The target is an RIIa domain-containing protein from Diptera.

Target sequence, possibly a single domain of the protein: MSYMMAKTLEEQSLRECEHYIQTHGIQRVLKDCIVQLCVCRPENPVQFLRQYFQKLERVSPTSL

Starting minibinder: PKLSAEQLIELFIARADREAERYKPQIEEFERAVAENGGELDYENYSDEEMKIPALYLFLQAKRSRSSSISARIVLLIFALYLFSVSEQDEDNQ

Computed backbone of the complex, before any changes:
């Protein structure tokens, strides 16, 4: 009984995550990020990702 | 009732591990192709299905770093989340 409920809970949680990813276009963001990791191959991937997402937040070229 | 964030992270990582075992020959071929081409692969034109293999390769590299910091876990999760999103789109194949 509890094994079957645990599997159903996992499936529900994964569907909710998929919906969130699709609704906010996160798959594209993650793909582009991974592409840049493959192209640049930074020595420190964590620092690269921090800077990458900081740049992504600053989309406006006229920010003040 | 919902899974905790830690339980979800473990599920994504476990799925990525199974995918890495399933596609191990392709991951090894990709690694050789990168070495042979000096890294000049056209990643920017890869489809999501084609990006699965580079993402699995990077996921395995992130696991091998053995860092337990929160930042390292976030990097690992980025790869696992992308792999999850690609797999769910392709589940029509039986």
């Amino acid at each position: 009984m509890s094994y079957m409920m645990a599997k159903t809970l996992e499936e529900q949680s994964l569907r909710e995550c998929e919906h969130y990813i699709q609704t906010h276009g996160i798959q594209r963001v993650l793909k582009d990020c991974i592409v840049q990791l493959c192209v640049c191959r930074p020595e420190n991937p964590v620092q690269f990702l921090r800077q990458y997402f900081q740049k992504l937040e600053r989309v406006s070229p006229t920010s003040l | 009732p919902k899974l905790s964030a830690e339980q979800l992270i473990e599920l994504f990582i476990a799925r990525a591990d199974r995918e890495a075992e399933r596609y191990k020959p392709q991951i090894e071929e990709f690694e050789r192709a990168v070495a042979e081409n000096g890294g000049e692969l056209d990643y920017e034109n890869y489809s999501d299905e084609e990006m699965k293999i580079p993402a699995l390769y990077l996921f395995l590299q992130a696991k091998r770093s053995r860092s337990s910091s929160i930042s390292a876990r976030i990097v690992l999760l980025i790869f696992a989340l992308y792999l999850f999103s690609v797999s769910e789109q392709d589940e029509d194949n039986q």

All structures and binding effects described here are computed predictions, not laboratory measurements.

The first variant makes two swaps in helix 2 of the starting binder, D to Q at position 48 and A to Q at position 55. D48 forms a hydrogen bond with target Q27 and a salt bridge with target K31, while A55 only grazes target I34. Predicted affinity falls sharply, and the starting design remains the baseline. The variant cannot be placed reliably on the target. Losing the negative charge opposite K31 is a plausible cause, but so is the added bulk at 55.

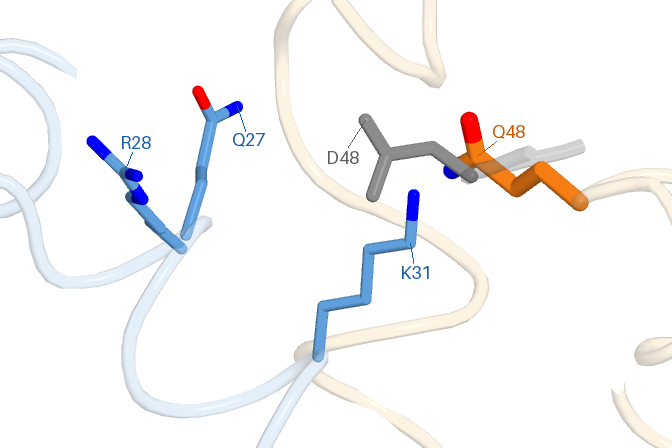
D to Q at binder position 48, with the old side chain in gray, the new one in orange, and target Q27, R28 and K31 in blue. Each close-up shows one of several predicted models, with close polar atoms joined by dashes; the text follows the consensus of the predictions, so the two can differ.

The next variant combines V to Q at position 34, in helix 1, with L to Q at position 58, in helix 2. Binder V34 brushes target R41, and L58 lightly touches target I34, L37 and C38. This variant is expected to be a weaker binder and is dropped. Q34 still brushes R41, whereas Q58 keeps only the contact with C38. A polar amide may suit that hydrophobic patch poorly, though either swap could be responsible.

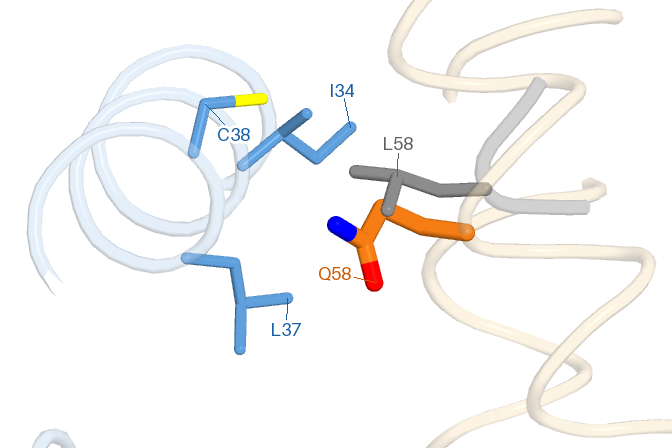
L to Q at binder position 58, beside target I34, L37 and C38.

In the binder's N-terminal loop, L to K at position 3 replaces a leucine that rests against target L9, E10 and S13. Predicted binding is reduced, so the leucine stays. The modelled arrangement is too uncertain to assign new contacts. Lysine could in principle pair with E10, but the result suggests that leucine's nonpolar packing is worth more.

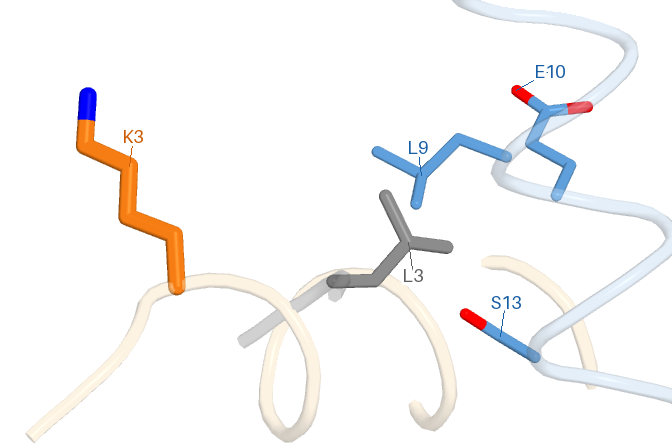
L to K at binder position 3, with the variant overlaid on the baseline's pose near target L9, E10 and S13.

Another variant pairs L to I at position 8, in helix 1, with Y to H at position 82, in helix 3. Binder L8 contacts target C17, and Y82 lies across target Q27, L30, K31 and I34. The pair is predicted to diminish binding greatly, and neither swap is kept. No dependable pose emerges. The smaller, more polar histidine probably cannot cover the surface that tyrosine does, although isoleucine's different branching could also disturb the fit at C17.

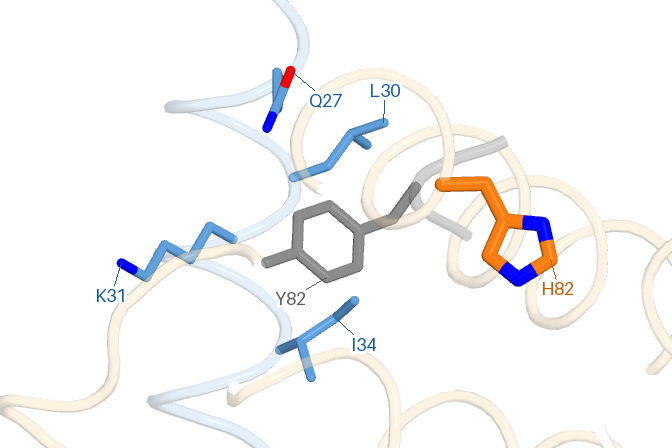
Y to H at binder position 82, superimposed on the baseline's pose with target Q27, L30, K31 and I34.

S to E at position 71 changes a helix 3 serine that just reaches target V46. Predicted binding is essentially unchanged, and the baseline keeps serine. The glutamate sits more fully against V46, but a charged side chain presumably gains little from a hydrophobic neighbor.

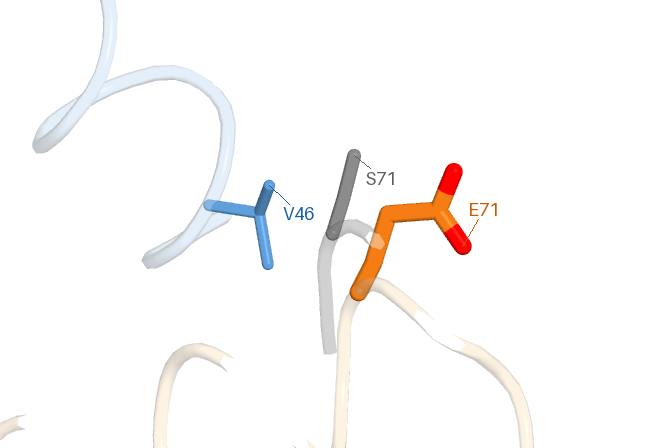
S to E at binder position 71, next to target V46.

Two loop swaps come together next, L to E at position 3 and S to T at position 47. Binder L3 lies against target L9, E10 and S13, and S47 skims target K31. Predicted affinity falls, leaving the baseline as it is. The new contacts cannot be read with confidence. Glutamate might be repelled by E10, but since lysine also does worse here, loss of the leucine is the simpler inference. An effect of T47 cannot be excluded.

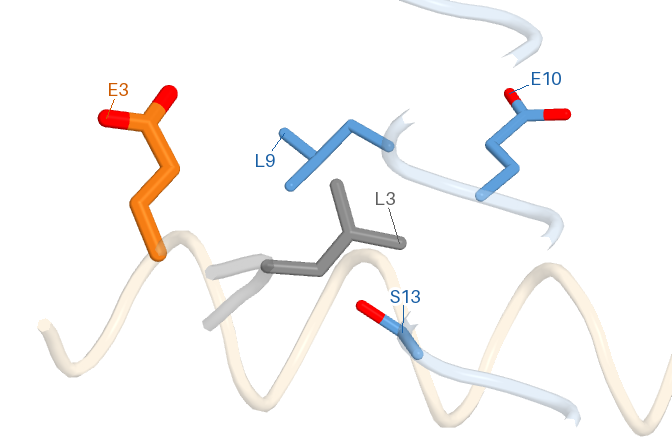
L to E at binder position 3, overlaid on the baseline's pose beside target L9, E10 and S13.

F to N at position 84 replaces a helix 3 ring that nestles among target L14, C17, E18 and I21. The result is expected to be a weaker binder, so F84 is retained. The variant's placement is uncertain, but a small polar amide is probably a poor substitute for an aromatic ring on this largely hydrophobic face of a target helix.

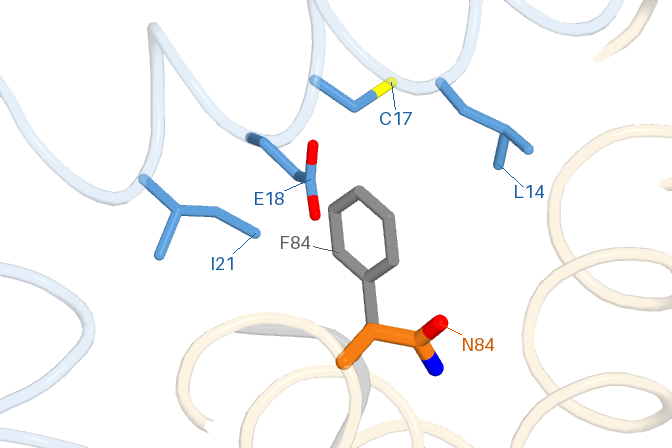
F to N at binder position 84, with target L14, C17, E18 and I21.

The following variant enlarges two alanines, with A to F at position 55 in helix 2 and A to L at position 72 in helix 3. They make only glancing contact with target I34 and V46, respectively. Predicted binding is greatly reduced, and both alanines stay. There is no trustworthy pose to inspect, but the larger side chains may crowd the interface or the binder's own helices. Both variants that enlarge position 55 fare badly, although neither isolates it.

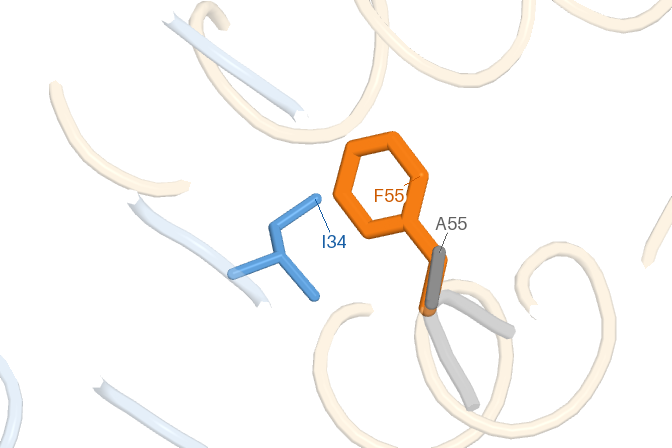
A to F at binder position 55, near target I34.

E to A at position 36, in helix 1, is tried with E to I at position 88, in helix 3. Binder E36 has no consistent contact with the target, while E88 presses against target E18, bringing like charges together. Predicted affinity rises, and this variant becomes the baseline. A36 also lacks a steady contact, I88 still meets E18, and binder L81 now settles against target I21. Relief of the repulsion at 88 is the likeliest explanation, though the swaps are not tested separately.

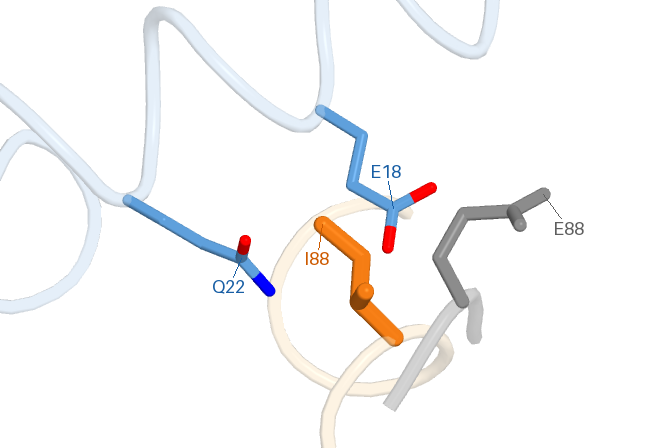
E to I at binder position 88, with target E18 and Q22.

On that baseline, I to Y at position 88 replaces an isoleucine whose packing is limited to target E18. The swap is predicted to boost binding and is carried forward. Tyrosine keeps the contact with E18 and extends to target L14 and R15. Its broad ring probably covers the leucine and the nonpolar stems of the charged residues, while its hydroxyl tolerates their polar ends.

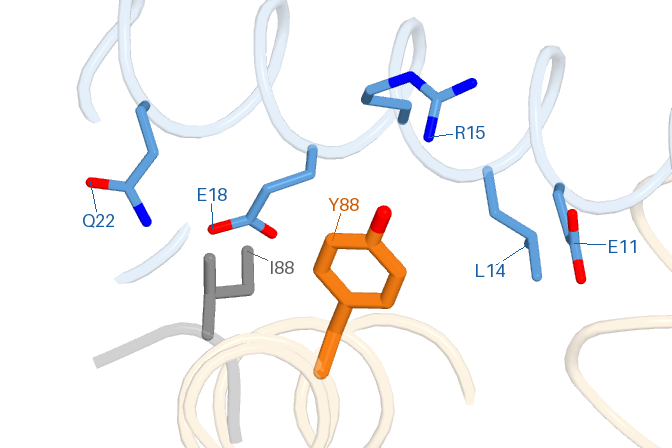
I to Y at binder position 88, among target E11, L14, R15, E18 and Q22.

L to M at position 76 alters a helix 3 residue with no lasting contact with the target. Predicted affinity falls steeply, and the swap is discarded. Methionine makes no such contact either, so the interface contacts do not explain the result. The leucine may help hold the binder's own fold in shape.

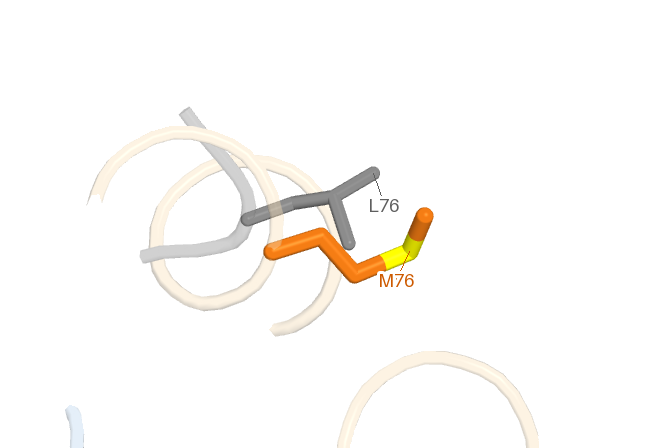
L to M at binder position 76, with no target residue near enough to show.

Also in helix 3, L to M at position 81 is paired with Y to R at position 88. Binder L81 contacts target I21 and L30, and Y88 spans target L14, R15 and E18. This variant is expected to be a much weaker binder, and the baseline stands. M81 holds I21 but loses L30. R88 forms a salt bridge with E18 but gives up L14 and R15, and binder F84 loses target C17. The new charge pair apparently cannot make up for the lost packing, though each swap's share is unknown.

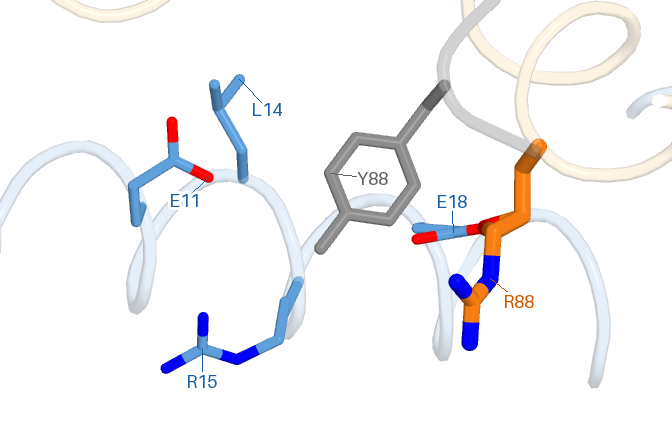
Y to R at binder position 88, with target E11, L14, R15 and E18.

The same helix next receives V to L at position 75 and D to N at position 92. Binder V75 sits against target V46 and L49, whereas D92 has no regular partner on the target. Predicted binding is improved, and both swaps enter the baseline. L75 keeps V46 and trades L49 for target P45, while N92 remains without a partner. The longer leucine may fit this hydrophobic patch better, and it generally favors helices more than valine does. Removing the charge at 92 could also contribute.

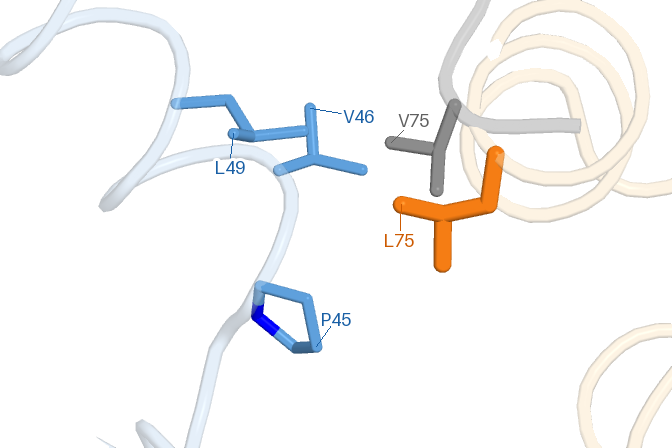
V to L at binder position 75, beside target P45, V46 and L49.

S to E at position 71 returns, now with Y to I at position 88. In this baseline, binder S71 rests on target V46, and Y88 covers target L14, R15 and E18. Predicted affinity falls, so neither swap is adopted. E71 maintains the V46 contact, but I88 reaches only E18. Binder F12 also loses target L14, and binder F84 loses target C17 and E18. Because E71 alone makes little difference and tyrosine outperforms isoleucine in the earlier comparison, position 88 is the probable cause.

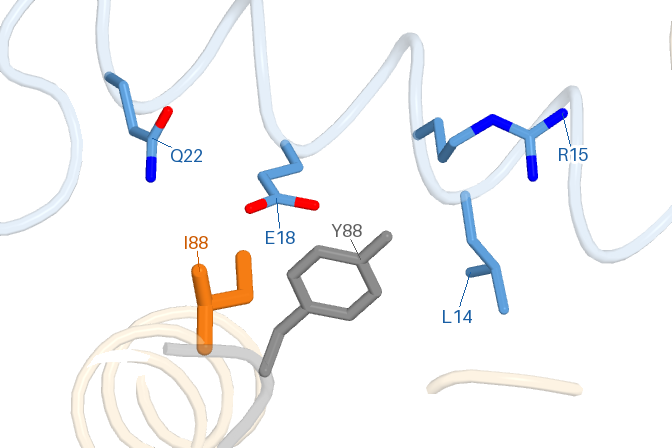
Y to I at binder position 88, with target L14, R15, E18 and Q22.

Another variant joins Y to M at position 46, in a loop, with S to E at position 71. Binder Y46 makes a backbone hydrogen bond to target K31, and S71 contacts target V46. Predicted binding stays about level, and the baseline is retained. Both contacts survive, and binder E44 gains one with target V35. A bond made through the backbone need not depend on the side chain, which may explain why methionine is tolerated.

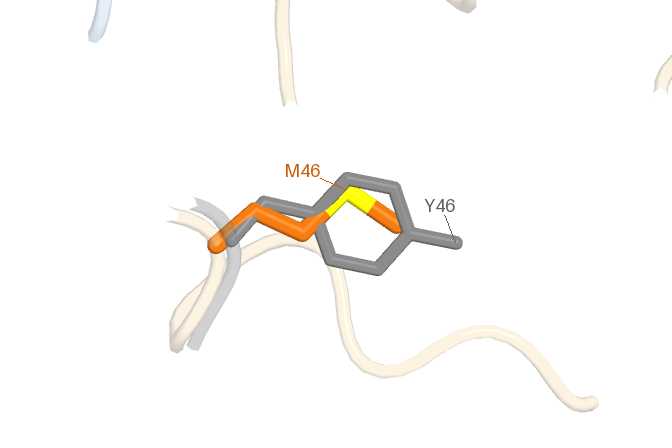
Y to M at binder position 46, with no target residue within drawing distance.

F to S at position 12, in helix 1, is combined with L to E at position 58, in helix 2. Binder F12 leans on target L14 and C17, while L58 grazes target I34 and C38. These swaps are predicted to diminish binding severely and are not kept. S12 has no stable target contact, and E58 lies against C38. Binder L3 loses target L9 and E10, and binder G38 loses its backbone hydrogen bond to target R41. In exchange, binder P1 meets target L9, binder I74 meets target V46, and binder D48 forms a salt bridge with target K31. Removing the ring, placing a charge by a hydrophobic patch, or both may outweigh those gains.

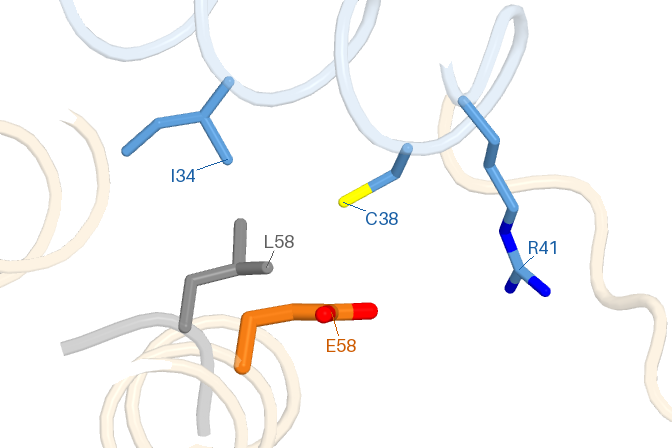
L to E at binder position 58, near target I34, C38 and R41.

The best design overall carries E to A at position 36, V to L at position 75, E to Y at position 88 and D to N at position 92. It is expected to be a much stronger binder than the starting design, and its interface is modelled with confidence.

Final sequence: PKLSAEQLIELFIARADREAERYKPQIEEFERAVAANGGELDYENYSDEEMKIPALYLFLQAKRSRSSSISARILLLIFALYLFSVSYQDENNQ

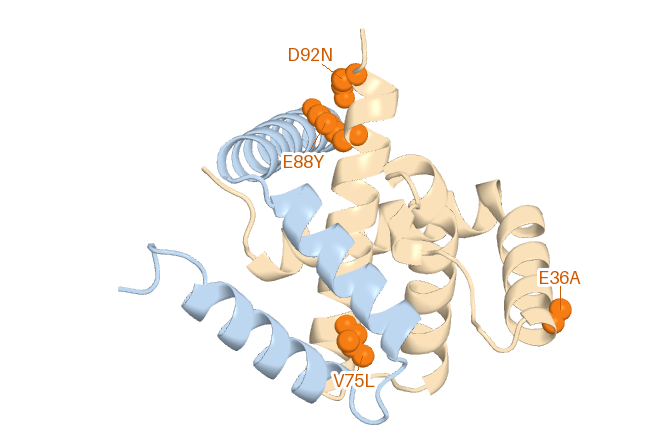
The whole final complex, with the target in pale blue, the binder in pale orange, and side chains that differ from the start as orange spheres.

For this target, the predictions favor broad hydrophobic and aromatic packing, led by the binder's helix 3. Single swaps support tyrosine at 88 over target L14, R15 and E18, phenylalanine at 84 on target L14, C17, E18 and I21, and leucine at 3 against target L9, E10 and S13. Paired swaps point less firmly to aromatic residues at binder positions 12 and 82, leucines at 58, 75 and 81, and aspartate at 48 facing target Q27 and K31. Binder M51 and F79 add nonpolar cover around target I34, and binder S85 hydrogen bonds to target Q27, but none of these is varied.

Binder positions 46 and 71 accept the swaps tried without predicted benefit, while L76 is best preserved despite having no steady target contact. The predictions argue against replacing hydrophobic interface residues with small polar or charged ones, even when a salt bridge results. More tentatively, they disfavor an acidic side chain facing target E18 and added bulk at binder positions 55 and 72.